# Mutating a minibinder against an archaeal MobA-like protein

The target was a MobA-like NTP transferase domain-containing protein from Archaea, and the sequence used may be a single domain of it. All structures and effects on binding described here were predicted by computation, not measured.

Target sequence: MKAYIPVKTSERLPGKHLMKICGRPMLDIVREKLSQIGEVVILSKLNIPFPYEYDHSENIMELVYGLSMTNDSFMIVAGDMPFFTPKDLNIILSAFSGKSIVPVHNNGRMEPLFAIYSGRLEMGTNLRDMLRRSGFVGIDAGLFSKNAFFNVNTQSDLSKANEICKNCFE

Starting 63-residue minibinder: MRLIVEIEFDLGGIRVLASVEIGDDGRPVFSAQLEVTGDPDVTDEDFARAFQEARRRVRELLR

Computed backbone of the complex, before any changes:
């Protein structure tokens, strides 16, 4: 499964993808875990110290829509989601049946930046709208590990992320 | 995976195909395929309701 990691500026935590979690740049953690399932492409508008392809899109919807025109299926994973596990990847990959598949929480909230997109997508006003218009499989988010979808968006999130690392080594 | 339950219904302009499968580790995996069947102005809230209703109906069948 080919995977794409979109990287963009963060106003709340500038440079967050290069900030260290568990002693490693966060983006490298995400890239390395995804490399277990196939080719990984980092898509960036920023100059970063990782091999990447330039992101020509205006927004995430255009990026995902464009990828759907040149790929039969692909995975999107946020670069700020360092704690999903190989087992979490196996859960979504094993459930993939040729239709876009996205984790859905009990309250209906989707995880569109930890999802497999498949087939020709219809453009929407956000990724959720694109999934709605195109049809999708919702998989129970409760199947995934406790911290799988934790995003690092603030300094407080970064501090919490490093506490998670300490607990794993103790 | 092994299919245990599969149901299909329409709710609020959304076609729902919901299932529970047993994974290799024996744990149940709930999922629901959701597609718009009518008006494209169906909202996030309508999809959340459809997914929640799918879960409710599947749970009832497994009692």
């Amino acid at each position: 499964m080919k995977a794409y990691i979109p990287v963009k500026t963060s106003e709340r935590l500038p440079g967050k993808h290069l900030m260290k979690i568990c002693g490693r740049p966060m983006l490298d953690i995400v890239r390395e875990k995804l490399s277990q399932i196939g080719e990984v492409v980092i898509l960036s508008k920023l100059n970063i110290p990782f091999p990447y392809e330039y992101d020509h899109s205006e927004n995430i919807m255009e990026l995902v829509y464009g990828l759907s025109m040149t790929n039969d299926s692909f995975m999107i994973v946020a670069g700020d989601m360092p704690f999903f596990t190989p087992k979490d990847l196996n859960i979504i990959l094993s459930a993939f049946s040729g239709k876009s598949i996205v984790p859905v929480h009990n309250n209906g909230r989707m995880e569109p930046l930890f999802a497999i997109y498949s087939g020709r997508l219809e453009m929407g006003t956000n990724l959720r709208d694109m999934l709605r218009r195109s049809g999708f499989v919702g998989i129970d988010a409760g199947l995934f590990s406790k911290n799988a979808f934790f995003n690092v968006n603030t300094q407080s999130d970064l501090s919490k992320a490093n506490e998670i690392c300490k607990n794993c080594f103790e | 995976m092994r299919l245990i339950v599969e149901i299909e219904f329409d709710l609020g302009g959304i076609r729902v195909l919901a299932s529970v499968e047993i994974g290799d580790d024996g744990r149940p995996v709930f999922s629901a395929q959701l597609e718009v069947t009518g008006d494209p102005d169906v909202t996030d809230e309508d999809f959340a309701r459809a997914f929640q209703e799918a879960r409710r109906r599947v749970r009832e069948l497994l009692r």

The site centred on a target strand running from Phe136 to Asp140, flanked by loops bearing Lys99 and Asn106 and a helix bearing Arg128, Arg132 and Arg133. The binder's third strand paired with this strand through backbone hydrogen bonds, while its helix lay alongside. Throughout, mutations are in the binder, and residues numbered above 63 belong to the target.

## Round 1: Ala32Val and Val36Trp

Predicted affinity fell sharply with Ala32Val and Val36Trp. Position 32, on the binder's strand, kept its backbone hydrogen bond to target Gly138. Trp36 packed against target Arg132 and Arg133, whereas valine had only grazed Arg132, but binder Ser31 and Gln33 lost their packing on Ile139 and Val137. The added bulk may have disturbed the paired strands, though either mutation could have been responsible.

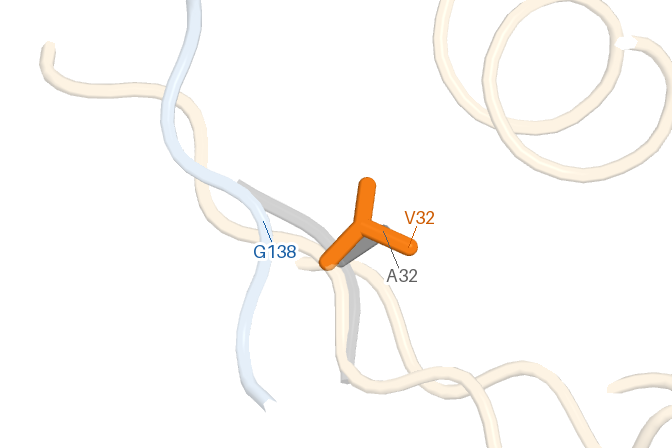
Ala32Val beside target Gly138, with the old side chain in gray, the new one in orange and target residues in blue. In every panel, a dashed line is a polar contact in that particular model; the description keeps to bonds found in a majority of the models.

## Round 2: Val36Leu

Taken alone, Val36Leu was predicted to bind more tightly than the starting design. Leucine brushed both Arg132 and Arg133 of the target, extending valine's faint contact. Its longer reach may have suited the aliphatic stems of these arginines, although such light contact explains little. The mutation was carried forward.

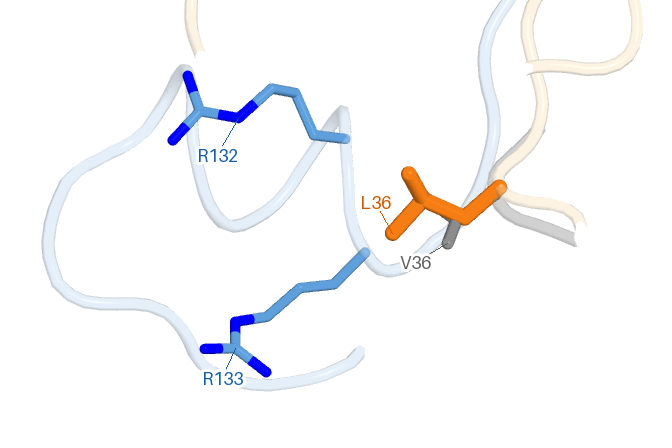
Val36Leu with target Arg132 and Arg133.

## Round 3: Pro28Asp and Phe47Met

As far as modelled binding went, Pro28Asp with Phe47Met was detrimental. Strand position 28 lost its faint contact with target Leu143. On the helix, Met47 kept phenylalanine's contact with target Phe136 but left Arg132 for Val104, Gly108 and Met110. The whole pose shifted, with binder Ala32 now hydrogen bonding to Asp140 and Leu34 to Gly138. This slipped strand pairing may have fitted less well, and the Val36Leu design remained the best so far.

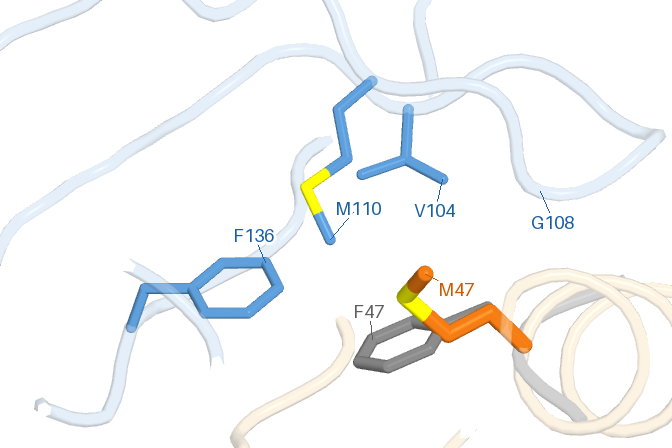
Phe47Met with target Val104, Gly108, Met110 and Phe136, the old binder laid onto the new pose.

## Round 4: Glu35Leu

Glu35Leu appeared to compromise predicted binding severely. The strand glutamate had formed a salt bridge with target Lys99, whereas leucine packed on Gly135. A hydrocarbon side chain cannot balance a lysine's charge, so the likely cost was leaving Lys99 without an acidic partner.

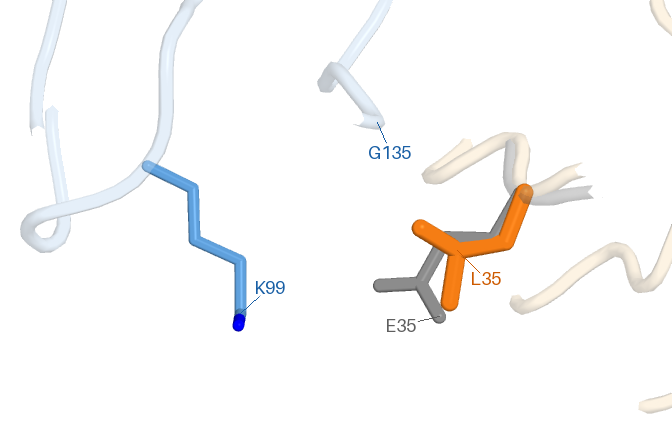
Glu35Leu with target Lys99 and Gly135.

## Round 5: Phe47Ala and Phe51Lys

Predicted affinity dropped steeply with Phe47Ala and Phe51Lys. These helix phenylalanines had covered target Arg132 and Phe136, and Val104 and Gly138, respectively. The variant could not be placed reliably on the target. Removing one ring and replacing the other with a charged chain probably dismantled the hydrophobic centre of the interface.

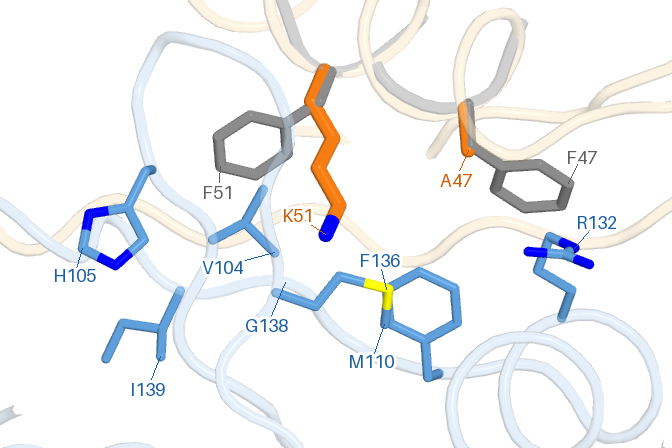
Phe51Lys and Phe47Ala, laid onto the earlier design's pose, near target Val104, Arg132, Phe136 and Gly138.

## Round 6: Phe51Gln

On its own, Phe51Gln was expected to bind far less tightly than the best design so far. Again the model found no dependable binding arrangement, this time from a single change. Target Val104 and Gly138, which has no side chain to shield its backbone, apparently needed a broad nonpolar cover that glutamine could not supply.

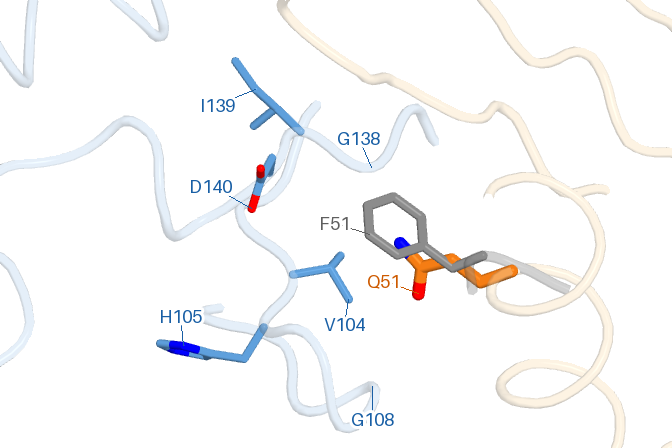
Phe51Gln near target Val104, His105, Gly138 and Ile139.

## Round 7: Gln33Lys

For computed binding, Gln33Lys was strongly detrimental. Like glutamine, the new strand lysine packed on target Lys99 and Val137, but neighbouring binder Ser31 lost contact with Ile139. Placing a positive charge against Lys99 plausibly introduced repulsion that packing could not offset.

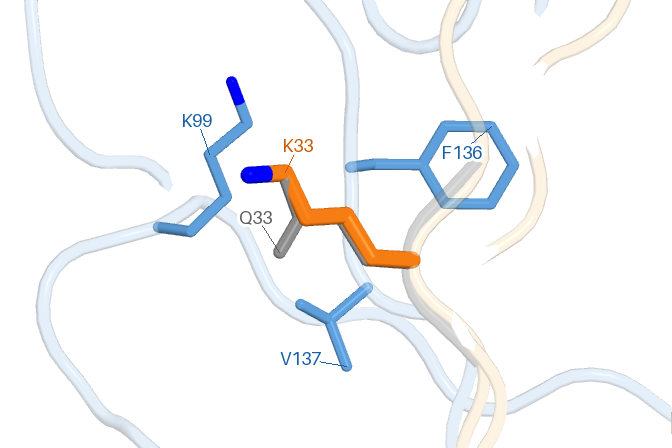
Gln33Lys with target Lys99, Phe136 and Val137.

## Round 8: Phe30Ala and Gln52Arg

Phe30Ala with Gln52Arg appeared to weaken binding greatly in the prediction. Strand residue Phe30 had both packed on target Asp140 and hydrogen bonded to its backbone, while helix residue Gln52 had bonded to the backbone of Asn106. The variant's position was too uncertain to reveal new contacts, so the loss could not be assigned to either site.

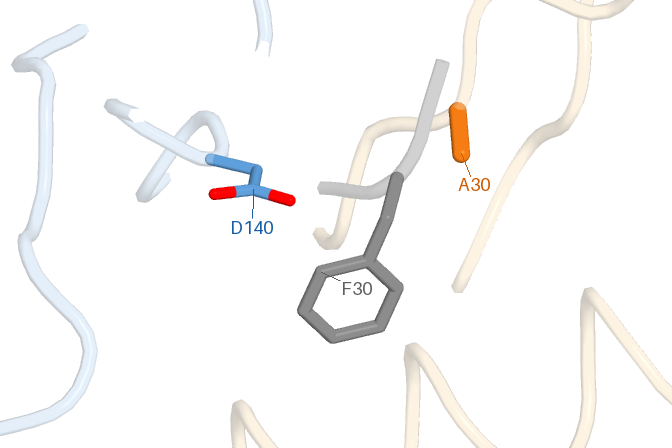
Phe30Ala beside target Asp140.

## Round 9: Leu34Tyr and Glu35Asn

Modelled affinity was much lower with Leu34Tyr and Glu35Asn. Tyr34 preserved leucine's backbone bond and packing with target Phe136, but Asn35 gave up the Lys99 salt bridge and merely grazed Gly135. Binder Leu36 and Phe47 gained packing, while Met1, Val29 and Phe30 lost some. The missing charge echoed round 4, although the larger tyrosine may also have contributed.

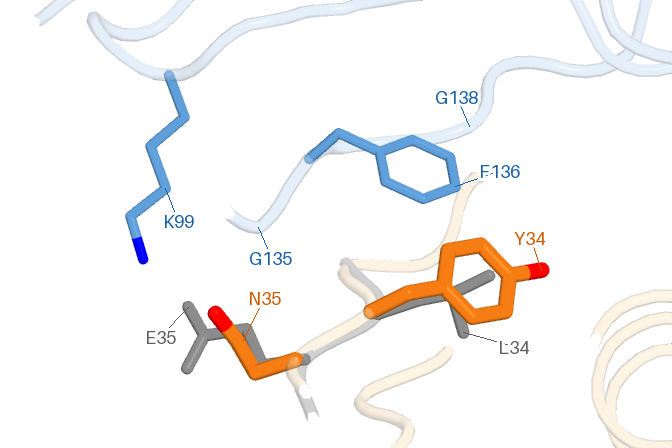
Leu34Tyr and Glu35Asn with target Lys99, Gly135, Phe136 and Gly138.

## Round 10: Leu34Ile and Arg55Leu

The variant carrying Leu34Ile and Arg55Leu was predicted to bind far more weakly than the best design so far. Ile34 retained the contacts with target Phe136. On the helix, Leu55 only packed on target Asn106, where arginine had hydrogen bonded to it and formed a salt bridge with Asp140. Binder Ser31 also lost contact with Ile139, though packing increased elsewhere. A nonpolar residue in polar surroundings, or isoleucine's different branching, could have caused the decline.

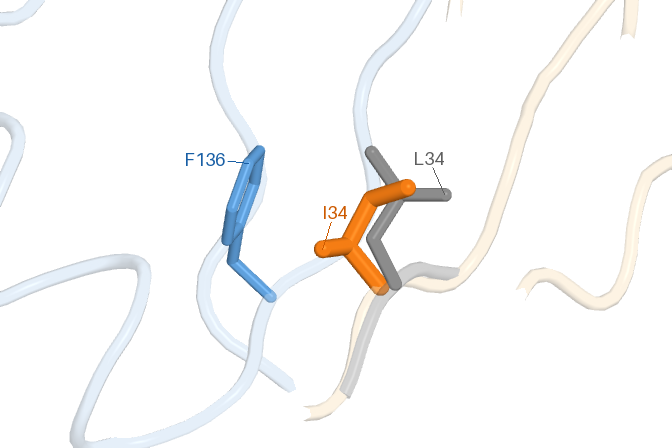
Leu34Ile against target Phe136.

## Round 11: Leu34His

In terms of predicted binding, Leu34His was neutral and was not adopted. Histidine kept the backbone bond and packing with target Phe136. Since that hydrogen bond uses the main chain, it can survive a change of side chain, and the compact ring apparently packed about as well as leucine.

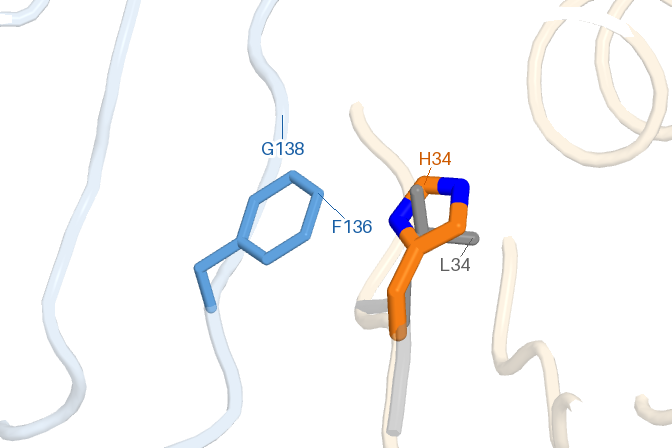
Leu34His with target Phe136 and Gly138.

## Round 12: Phe30Leu and Ser31Asp

Phe30Leu with Ser31Asp appeared to undermine modelled binding badly, leaving no trustworthy placement of the binder. Phe30 had rested on target Asp140, and Ser31 on Ile139. Besides the loss of the ring, putting a carboxylate beside a hydrophobic isoleucine, where it could be deprived of water, may have been costly.

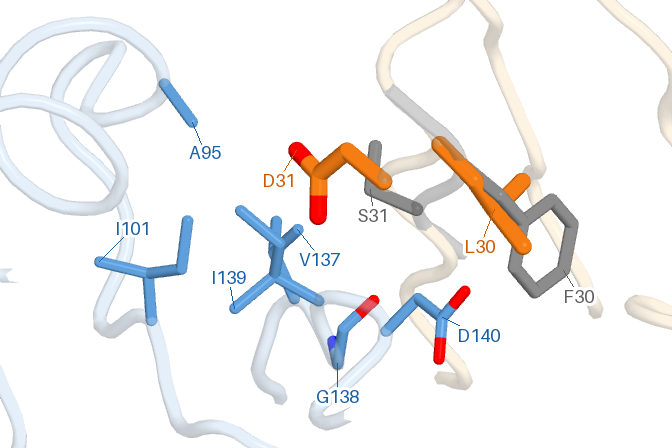
Phe30Leu and Ser31Asp, laid onto the earlier design's pose, near target Val137, Ile139 and Asp140.

## Round 13: Ser31Thr and Arg55Lys

Predicted affinity rose with Ser31Thr and Arg55Lys. Threonine, with its extra methyl group, packed on target Val137 as well as Ile139. Lys55 kept arginine's hydrogen bond to Asn106 and salt bridge with Asp140, but no longer packed on the latter. Fuller hydrophobic contact at position 31 was a plausible explanation, although neither mutation was tested alone. Both joined Val36Leu in the best design so far.

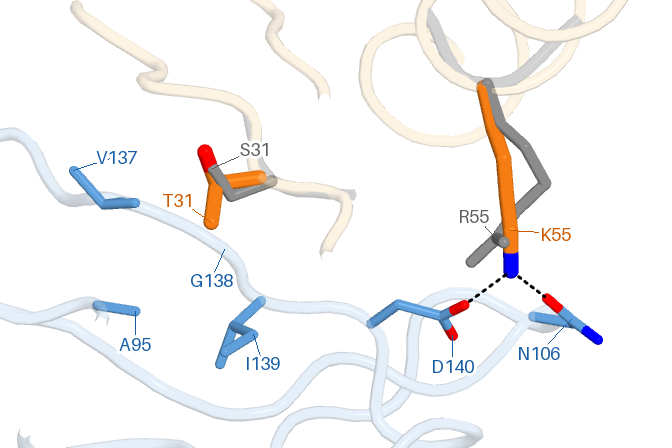
Ser31Thr and Arg55Lys with target Asn106, Val137, Ile139 and Asp140.

## Round 14: Gln33Glu and Glu35Ser

Together, Gln33Glu and Glu35Ser were expected to bind about as tightly as the best design so far, and were not retained. Ser35 lost the salt bridge with target Lys99 and only brushed Gly135. However, Glu33 formed its own bridge to Lys99 while keeping glutamine's packing there and on Val137. Comparison with round 4 suggested that the acidic partner could come from either position.

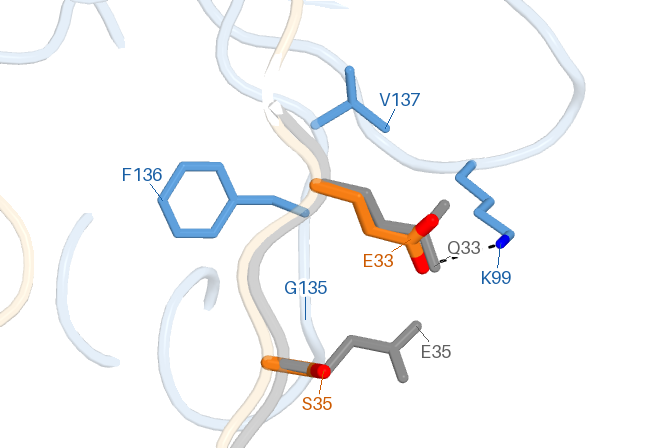
Gln33Glu and Glu35Ser with target Lys99, Gly135, Phe136 and Val137.

## Round 15: Lys55Asn

As far as computed binding went, Lys55Asn was neutral, and lysine stayed. The shorter asparagine scarcely reached target Asn106 and lost both the hydrogen bond and the Asp140 salt bridge. Those interactions therefore seemed dispensable, making the lost bridge an unlikely sole explanation for round 10.

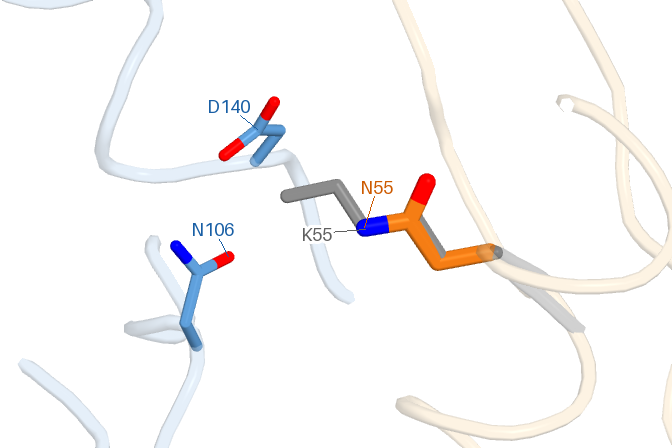
Lys55Asn with target Asn106 and Asp140.

## Round 16: Phe30Leu

Phe30Leu appeared to reduce predicted binding. Leucine kept the backbone bond to target Asp140 but lost the packing on it, suggesting that the ring itself contributed. The decline was milder than in round 12, which hinted that Ser31Asp had added harm there, although the parent designs differed.

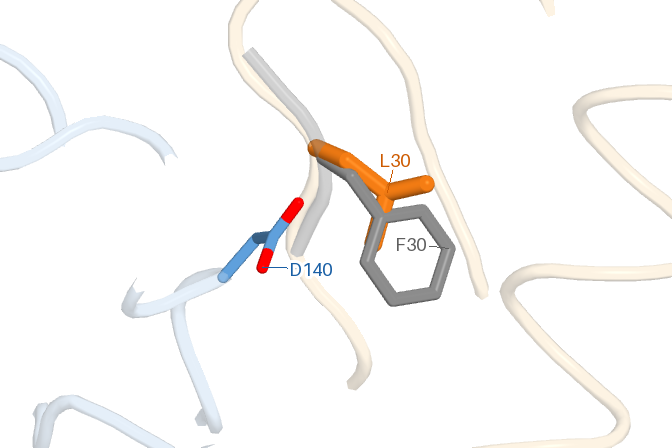
Phe30Leu beside target Asp140.

## Round 17: Asp44Glu and Phe47Leu

Computed affinity went down with Asp44Glu and Phe47Leu. On the helix, Asp44 had bridged target Arg128 and Arg132, whereas Glu44 bridged and packed on Arg128 alone. Leu47 still touched Arg132 but no longer packed on Phe136. New contacts from binder Val42 and Ala48 apparently failed to make up for these losses.

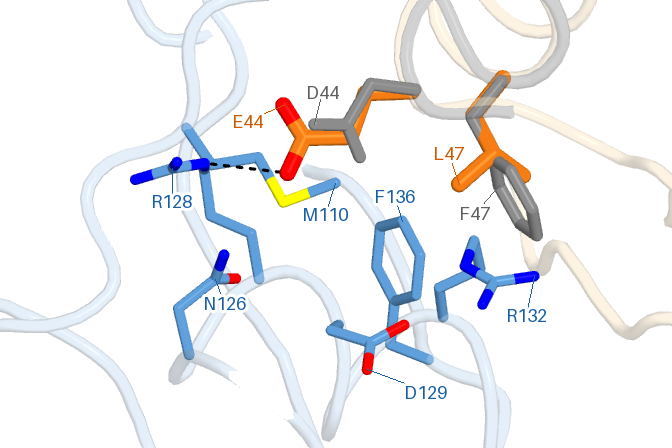
Asp44Glu and Phe47Leu near target Arg128, Arg132 and Phe136.

## Round 18: Asp44Glu and Phe51Trp

Combined, Asp44Glu and Phe51Trp were predicted to bind more tightly than the best design so far. With Phe47 in place, Glu44 kept the salt bridges to target Arg128 and Arg132 and added packing on Arg132. Trp51 covered Val104 and Gly138 as phenylalanine had, extended onto Ile139 and Asp140, and hydrogen bonded to the backbone of His105. An indole offers both a wider face and an NH donor, which could explain the gain, but its effect was not separated from that of Glu44. Both mutations were kept.

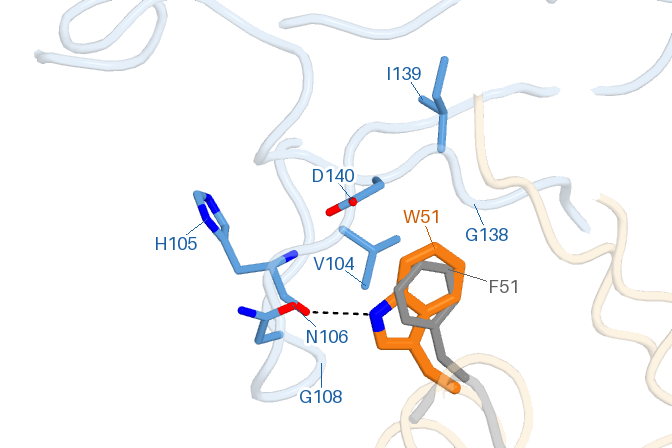
Phe51Trp with target Val104, His105, Gly138, Ile139 and Asp140.

## The final design

The best design overall carried Ser31Thr, Val36Leu, Asp44Glu, Phe51Trp and Arg55Lys. Its interface was modelled with confidence, and its predicted binding was far better than that of the starting design.

Final sequence: MRLIVEIEFDLGGIRVLASVEIGDDGRPVFTAQLELTGDPDVTEEDFARAWQEAKRRVRELLR

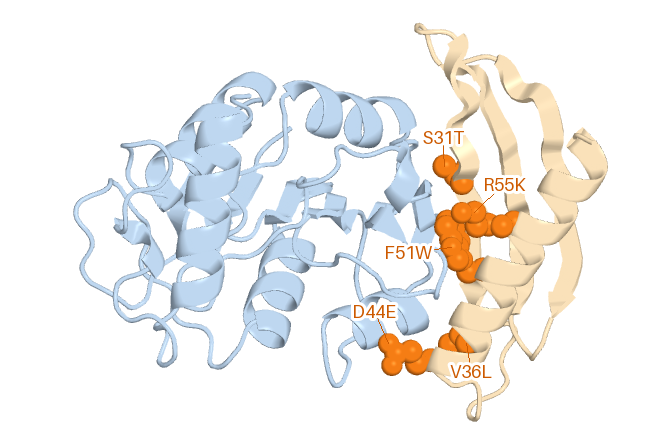
The final complex, with the target in pale blue, the binder in pale orange and the side chains that differ from the start as orange spheres.

## What this target wants from a binder

The predictions favored a strand whose positions 30, 32 and 34 paired with the backbone of target Asp140, Gly138 and Phe136. Along it, they preferred phenylalanine at 30 and leucine over valine at 36, and accepted leucine or histidine at 34. Threonine at 31, against Val137 and Ile139, belonged to an improved pair. An acid at 33 or 35 near target Lys99 was generally favored, although the Glu35 bridge was not evident in the final model.

On the helix, the predictions favored aromatic residues: phenylalanine at 47 against target Arg132 and Phe136, and a large ring at 51 over Val104 and Gly138, with tryptophan in the best design. An acid at 44 complemented Arg128 and Arg132, while position 55 accepted either lysine or asparagine.

The clearest changes to avoid were glutamine at 51, lysine at 33, leucine at 30 and removal of the acid at 35 without a replacement. Nonaromatic residues at 47, aspartate at 31, leucine at 55 and added bulk at 32 and 36 also accompanied weaker predicted binding, but only in paired mutations, so those warnings were less certain.